The target is Cmr5, a CRISPR type III-B/RAMP module-associated protein from Bacillota.

Target sequence: MSTEVEGIRLGIENGRAKYAFETVDEFVSNNRQQDKRLKEYRSYVKKLPAMIQVNGLGQTLAFCFAKGDQYRELYNQIEGWVKEKQPELLTRYSEANEMEFVQIVVSMNSNDYRIVSREVLALLDWMRRFADGLIRDQKSPDKFIDTQG

Starting minibinder: MSEELEYYKKEFKQSDFDLIQLFYKKLNQLESEYIKSGGSEEDEERLESFFKVAKSIYMEIKNQ

Folding the sequences together gives this model.
């Protein structure tokens, strides 16, 4: 089986959770008193994985870019991760002109597109968890922190 | 104490250790905010929510 794919995944996995935590924490800290924006962000980050699996990464990114609001924030955070951790992947498809991130993604061959899609889904899984932890639950009936001691 | 830190460095990959340190730093920040607020319900809920998720993720990392 391909050792090259495993090596890429292992390298990418280093730092993914750290980036996810830092980018979600930055958004929450910048919007501390904006309850509606925080709840929208938390809700939207939970919806993106299903949207990607149903409609594909390219369509989901185009939707997020066009929709604006917290969807655009999530688009920007995804772009930042891919640009920071996989710049060579993006430069492979980036021609002489400045292209939007979604334009680059839809230009990828099938193999690279699937790799980026998996990478984005893995990022969103971490981001979703950190959004849950950093943005208040209004009514959480159970605390899995043991209060008996 | 550096003894606990050296244990964690031995038992975890560097990236997992970095994430655990971020959890610790954030928990300390949220605890400080809770104390400064006089124990407000808003800050208590933030602290509890983050702790639940951090503990869950820590256990996943530990059991890899």
């Amino acid at each position: 089986m391909s050792t090259e794919v495993e090596g890429i995944r292992l390298g990418i996995e280093n730092g993914r959770a750290k980036y996810a935590f830092e980018t979600v924490d930055e958004f929450v800290s910048n919007n501390r008193q904006q309850d509606k924006r925080l709840k929208e962000y938390r809700s939207y980050v939970k919806k993106l994985p299903a949207m990607i699996q149903v409609n594909g990464l390219g369509q989901t990114l185009a939707f997020c870019f066009a929709k604006g609001d917290q969807y655009r924030e999530l688009y920007n955070q995804i772009e930042g991760w891919v640009k920071e951790k996989q710049p060579e992947l993006l430069t492979r498809y980036s021609e002489a002109n400045e292209m939007e991130f979604v334009q680059i993604v839809v230009s990828m061959n099938s193999n690279d597109y699937r790799i980026v899609s998996r990478e984005v889904l893995a990022l969103l899984d971490w981001m979703r968890r950190f959004a849950d932890g950093l943005i208040r639950d209004q009514k959480s009936p159970d605390k899995f922190i043991d209060t008996q001691g | 104490m550096s003894e606990e830190l050296e244990y964690y460095k031995k038992e975890f990959k560097q990236s997992d250790f970095d994430l655990i340190q971020l959890f610790y730093k954030k928990l300390n920040q949220l605890e400080s905010e809770y104390i400064k607020s006089g124990g407000s319900e808003e800050d208590e809920e933030r602290l509890e929510s983050f702790f639940k998720v951090a503990k869950s993720i820590y256990m996943e990392i530990k059991n890899q």

All structures and binding effects described here are computed, not measured.

## Trial 1

Q: In the starting design, our first reference, Leu22 rests against the target's Lys18 and Phe21, Glu48 grazes its Lys143, and Val53 meets its Arg129, Asp132 and Gly133. What do L22A, E48D and V53K do?

A: The variant underperforms in silico, with no reliable placement on the target. Lost leucine contact or a positive charge near Arg129 could be responsible.

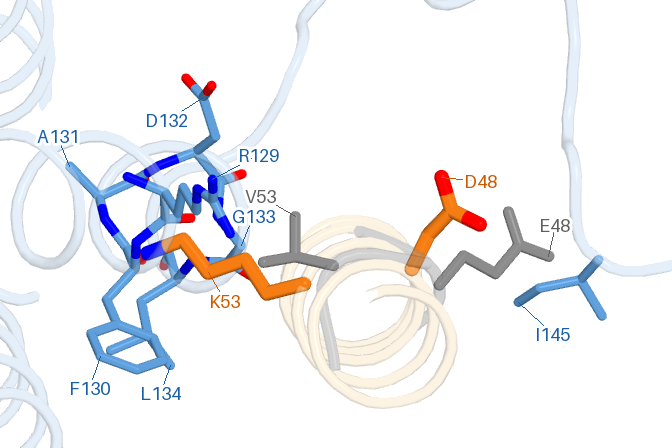
E48D and V53K on the earlier pose near target Arg129, Asp132 and Gly133, with old side chains gray, new ones orange and target residues blue. The close-ups each come from a single predicted structure, whose polar contacts are dashed; the text goes by what most predictions agree on, which may be fewer bonds.

## Trial 2

Q: What about E48F alone, replacing the glutamate that brushes target Lys143?

A: The calculation disfavors it and finds no dependable pose. So marginal a contact does little to explain this.

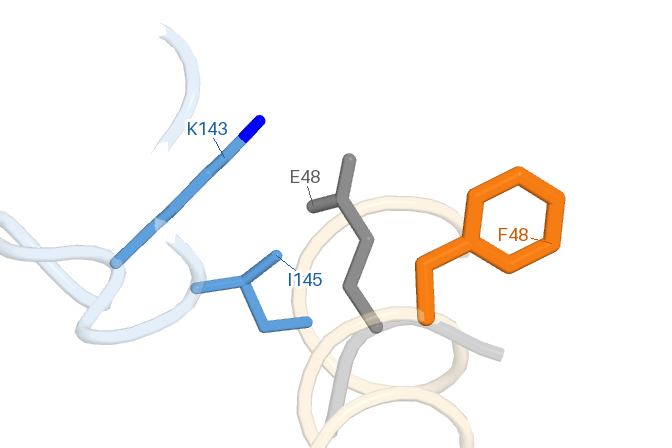
E48F on the earlier pose, near target Lys143 and Ile145.

## Trial 3

Q: The binder's Phe51 has no lasting contact with the target. How does F51M fare?

A: It underperforms in silico, leaving the binding mode uncertain. The contacts offer no reason, though the ring might support the binder's own fold.

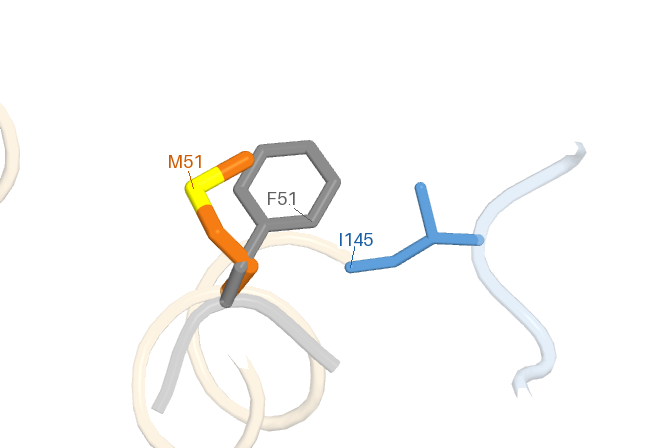
F51M on the earlier pose, near target Ile145.

## Trial 4

Q: Leu22 lies against target Lys18 and Phe21, and Glu48 skims target Lys143. What follows from L22H with E48A?

A: The pair is disfavored by the calculation, and its placement is unresolved. Polar histidine may suit the Phe21 ring less than leucine does, but either swap could matter.

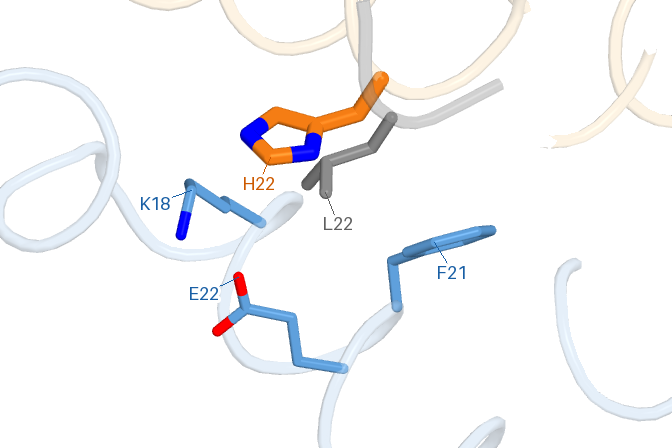
L22H beside target Lys18, Phe21 and Glu22.

## Trial 5

Q: Val53 sits against target Arg129, Asp132 and Gly133. What does V53R do alone?

A: It underperforms in silico, without a trustworthy pose. Arginine could in principle pair with Asp132, but a long, positive side chain may be unwelcome so near Arg129.

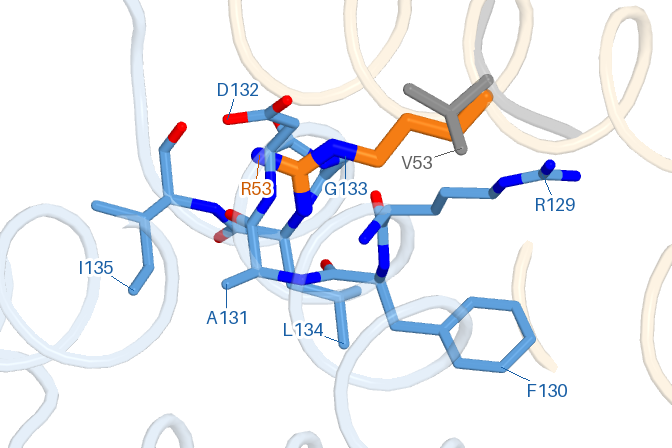
V53R on the earlier pose, near target Arg129, Asp132 and Gly133.

## Trial 6

Q: Lys26 touches target Phe21 and Leu134, forms a salt bridge with Asp25 and lies near the like-charged Arg32. Phe51 has no regular target partner. What of K26F with F51N?

A: The calculation disfavors them and settles on no clear arrangement. Phenylalanine cannot keep the salt bridge, although changing Phe51 is costly even alone.

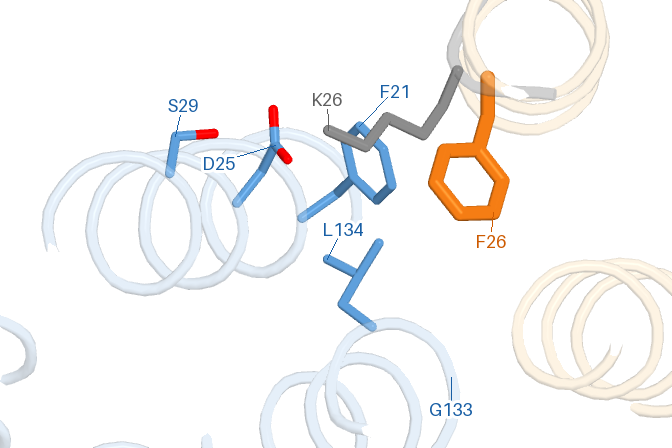
K26F on the earlier pose, near target Phe21, Asp25 and Leu134.

## Trial 7

Q: Phe50 nestles against target Phe21, Gly133 and Leu134, with a backbone hydrogen bond to Gly133. How does F50M compare?

A: Methionine underperforms in silico, and the complex is poorly defined. A flexible chain probably cannot reproduce the ring's broad, flat contact.

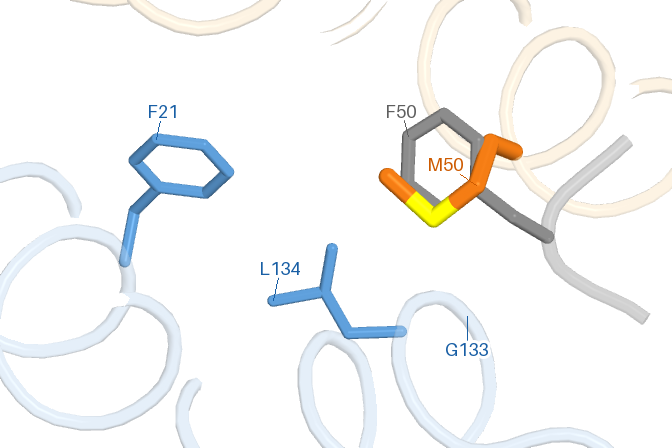
F50M beside target Phe21, Gly133 and Leu134.

## Trial 8

Q: Leu22 meets target Lys18 and Phe21, Arg46 leans on target Arg136 near the like-charged Arg32, and Ser49 grazes target Asp132, Gly133, Arg136 and Asp137. What do L22D, R46I and S49D bring?

A: This set is disfavored by the calculation, with no reliable pose. Placing acids beside the nonpolar Phe21 and the acidic Asp132 may outweigh any relief of repulsion from Arg32.

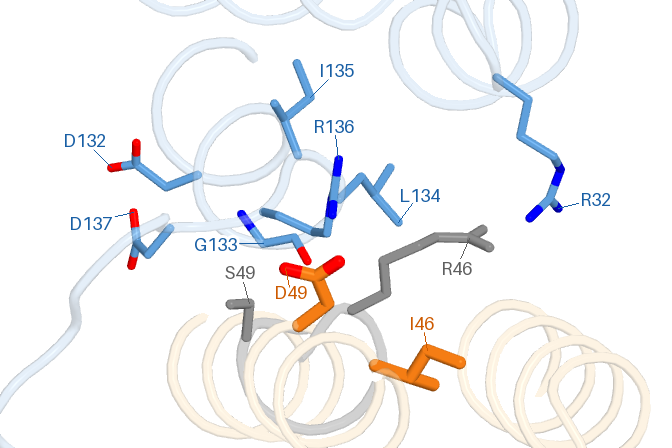
S49D and R46I on the earlier pose, near target Arg32, Asp132 and Arg136.

## Trial 9

Q: Lys26 pairs with target Asp25 and touches Phe21 and Leu134, while Lys52 has no stable target contact. What happens with K26Y and K52L?

A: They underperform in silico and yield no convincing placement. Again an aromatic ring removes the charge facing Asp25, a plausible cause that is not tested alone.

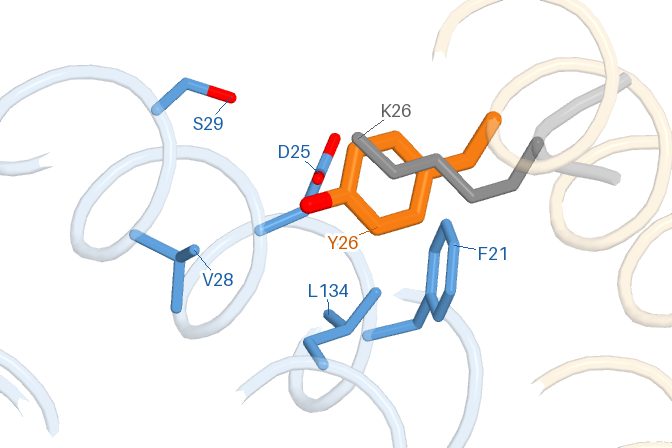
K26Y on the earlier pose, near target Phe21, Asp25 and Leu134.

## Trial 10

Q: Glu48 only brushes target Lys143, and Lys52 holds no target partner. What is the effect of E48D with K52F?

A: The calculation disfavors the combination, and the pose is uncertain. The old contacts do not explain it.

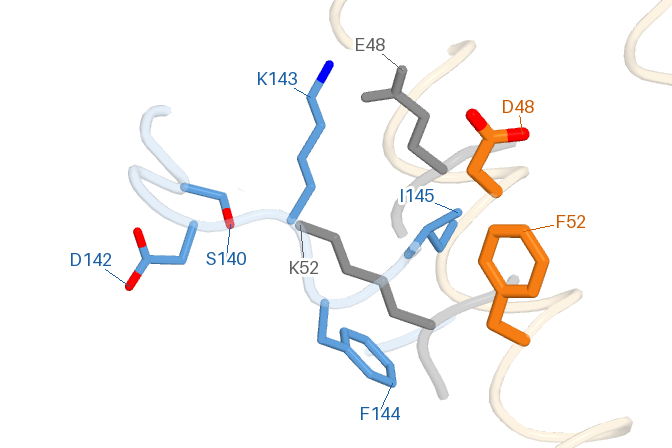
K52F and E48D on the earlier pose, near target Asp142, Lys143 and Phe144.

## Trial 11

Q: Asp18 has no lasting target contact, Glu45 rests on target Arg136, and Ser49 skims target Asp132, Gly133, Arg136 and Asp137. How do D18E, E45Q and S49N fare?

A: They outperform the reference in silico and are carried forward. The pose shifts, and Asn49 hydrogen-bonds to the backbone of target Asp132, Gly133 and Ile135 while lying against Arg136. Glu18 grazes target Lys18, and Gln45 lightly meets target Arg136 and Gln138. Leu19 leaves target Trp126, and Val53 leaves Arg129 and Asp132.

Asparagine's amide reaches farther than serine's hydroxyl and can both donate and accept hydrogen bonds, which suits exposed backbone at a helix end. That may drive the gain, but the swaps are not separated.

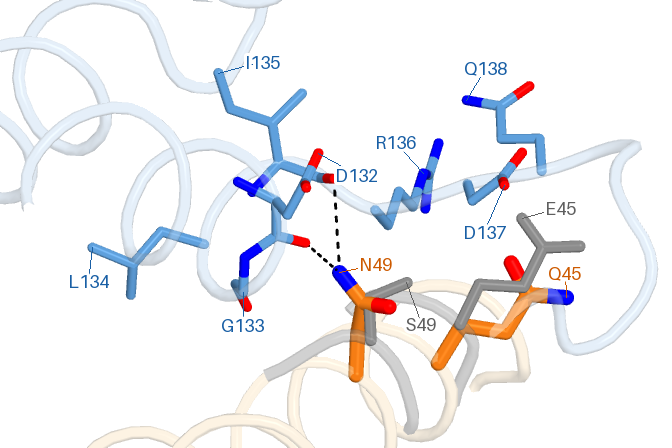
S49N and E45Q beside the target stretch from Asp132 to Gln138.

## Trial 12

Q: Phe50 still lies against target Phe21, Gly133 and Leu134. What does adding a hydroxyl, F50Y, do?

A: It is strongly disfavored by the calculation, and no dependable pose remains. This largely nonpolar site may lack room or a partner for the hydroxyl.

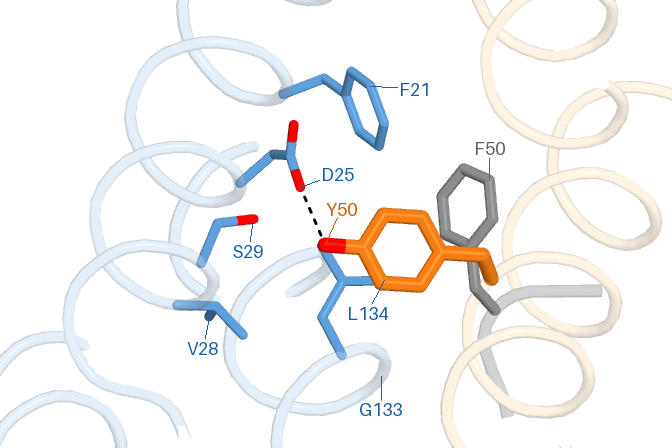
F50Y among target Phe21, Asp25, Gly133 and Leu134.

## Trial 13

Q: Met1, at the binder's tip, makes no sustained target contact. What about M1F?

A: The calculation favors it, so it joins the reference. Phe1 also stays off the target, while the binder's Glu60 gains contact with target Ile8. Any benefit appears indirect.

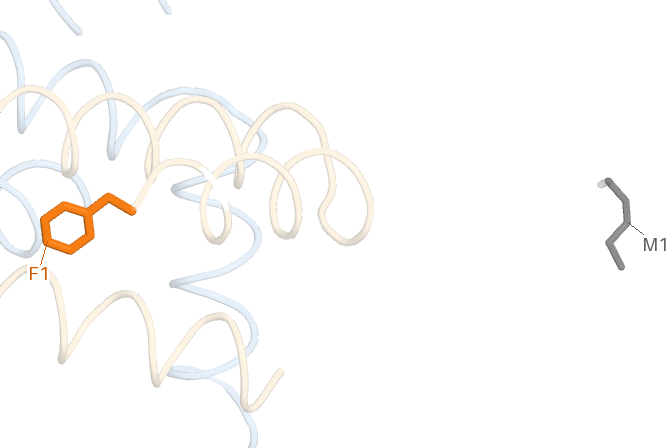
M1F with the old binder laid onto the new pose and no target residue close enough to draw.

## Trial 14

Q: Neither Ile20 nor Met59 consistently touches the target. What comes of I20V with M59E?

A: The pair outperforms the reference in silico by a wide margin and is kept. Neither new residue engages the target, but contacts change elsewhere. The binder's Phe17 now meets target Ile12, and its Glu18 lies against target Lys18, forming a salt bridge. Its Lys13 gives up both a salt bridge to target Glu13 and an unfavorable proximity to target Arg9, and its Ser15 leaves Ile12.

The swaps may reseat this part of the binder, though their separate roles are unknown.

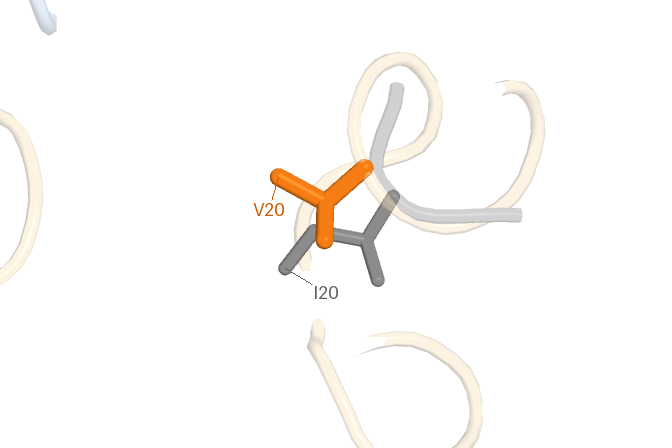
I20V, with no target residue close enough to draw.

## Trial 15

Q: What does F50L do to the position that touches target Phe21, Gly133 and Leu134?

A: It underperforms heavily in silico. Leu50 keeps Leu134 and the backbone bond to Gly133 but loses Phe21. Val53 gains target Phe130, while Asn49 loses its bond to target Asp132 and Ile57 leaves target Arg129. With methionine and tyrosine also disfavored, the site seems to need phenylalanine's particular shape and nonpolar character.

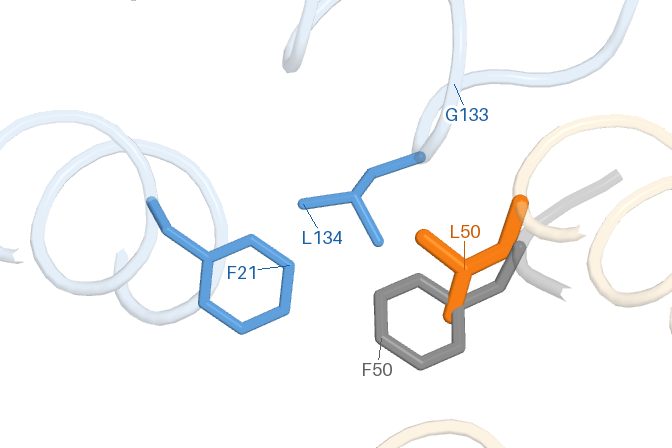
F50L beside target Phe21, Gly133 and Leu134.

## Trial 16

Q: The binder's Phe17 touches target Arg9 and Ile12, Leu19 sits among target Ile12, Ala17, Phe21 and Phe130, and Glu42 forms a salt bridge with target Arg136. What do F17W, L19Q and E42Y do?

A: The calculation strongly disfavors them. Trp17 keeps only Arg9. Gln19 retains Ile12 and Ala17 and bonds to the Ile12 backbone, but loses both aromatic rings. Tyr42 rests on Arg136, as Gln45 now does, without a charge pair. Phe23 also leaves Phe21, and Asn49 loses its bond to target Asp132. The new hydrogen bond probably cannot repay these combined losses.

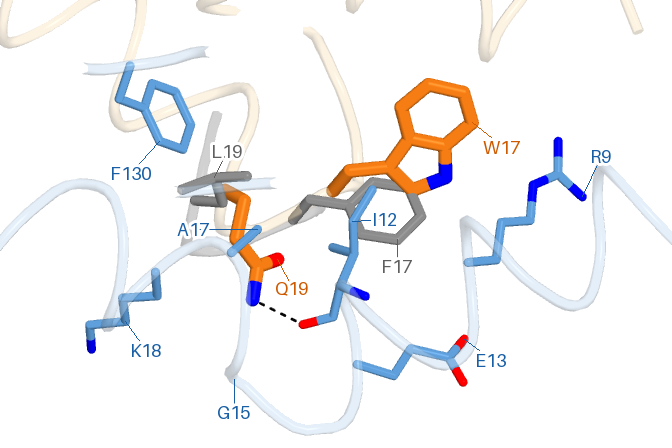
L19Q and F17W near target Arg9, Ile12, Ala17 and Phe130.

## Trial 17

Q: Lys26 pairs with target Asp25 and touches Phe21 and Leu134, while Glu42 pairs with target Arg136. How do K26R and E42K compare?

A: They greatly underperform in silico. Arg26 keeps Asp25 and Phe21 and hydrogen-bonds to target Ser29, but leaves Leu134. Lys42 has no steady partner. Elsewhere, Leu19, Ser56 and Gln64 lose target Ile12, Arg129 and Ile8, respectively. Reversing the charge facing Arg136 is a likely cost, though Arg26 may contribute.

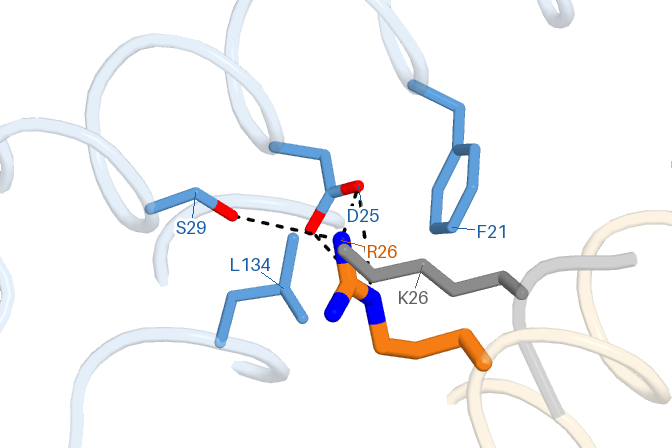
K26R beside target Phe21, Asp25, Ser29 and Leu134.

## Trial 18

Q: Leu19 touches target Ile12, Ala17, Phe21 and Phe130, and Phe23 shares those two rings. What happens with L19V and F23Y?

A: This pair is heavily disfavored by the calculation. Val19 reaches only Ile12 and Ala17, and Tyr23 only Phe130. Ser56 also loses its bond to target Arg129, and Ile57 leaves Phe130. A shorter side chain and an added hydroxyl together seem to loosen the hydrophobic cluster.

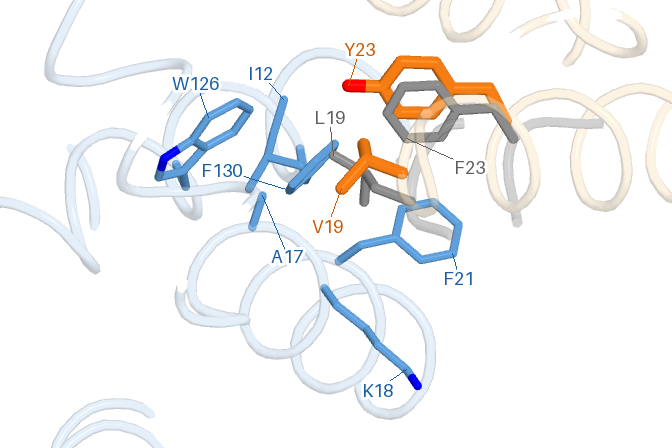
L19V and F23Y near target Ile12, Ala17, Phe21 and Phe130.

## Trial 19

Q: Val53 now touches only target Gly133. What does V53M do?

A: It performs about the same in silico, so the reference stands. Met53 keeps Gly133 and adds target Phe130, while Leu22 loses target Lys18. Length seems tolerable here, suggesting that charge was the trouble with lysine and arginine, although they were tried before the pose shifted.

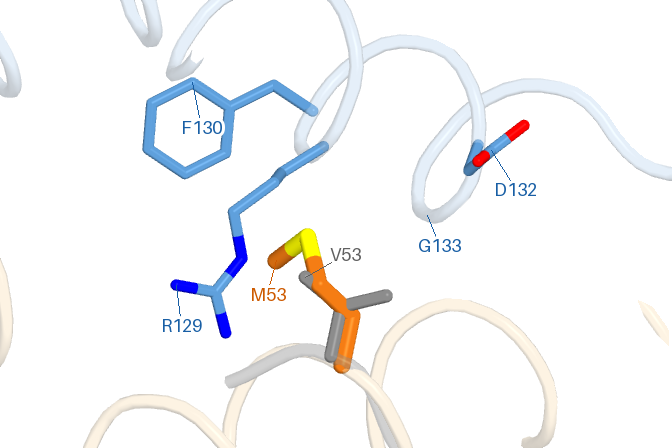
V53M near target Arg129, Phe130, Asp132 and Gly133.

## What the predictions favor

The best design comes from trial 14 and carries M1F, D18E, I20V, E45Q, S49N and M59E. It far outperforms the start in silico, with a confidently modelled interface.

Final sequence: FSEELEYYKKEFKQSDFELVQLFYKKLNQLESEYIKSGGSEEDEQRLENFFKVAKSIYEEIKNQ

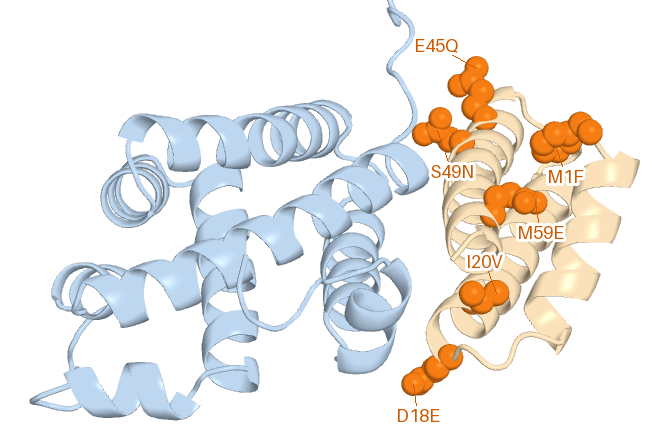
The final complex, with the target pale blue, the binder pale orange and side chains that differ from the start as orange spheres.

The predictions favor a nonpolar core over the target's Ile12, Phe21, Trp126, Phe130 and Leu134, supplied by the binder's Phe17, Leu19, Leu22, Phe23, Phe50 and Ile57. Phenylalanine at 50 has the most direct support, and position 53 accepts valine or methionine.

Around that core, the favored design matches the target's charges: Lys26 faces Asp25, while Glu18, Glu33, Glu42 and Glu60 face Lys18, Arg32, Arg136 and Arg129, respectively. The binder's Asn49 bonds to the target backbone at Asp132 and Ile135.

The calculations argue against replacing Phe50 or putting a positive charge at 53. On evidence from combined swaps, they also discourage smaller or polar residues at 19 and 22, and removing the charge pairs at 26 and 42. Positions away from the target can move the prediction either way, so they should not be assumed free to change.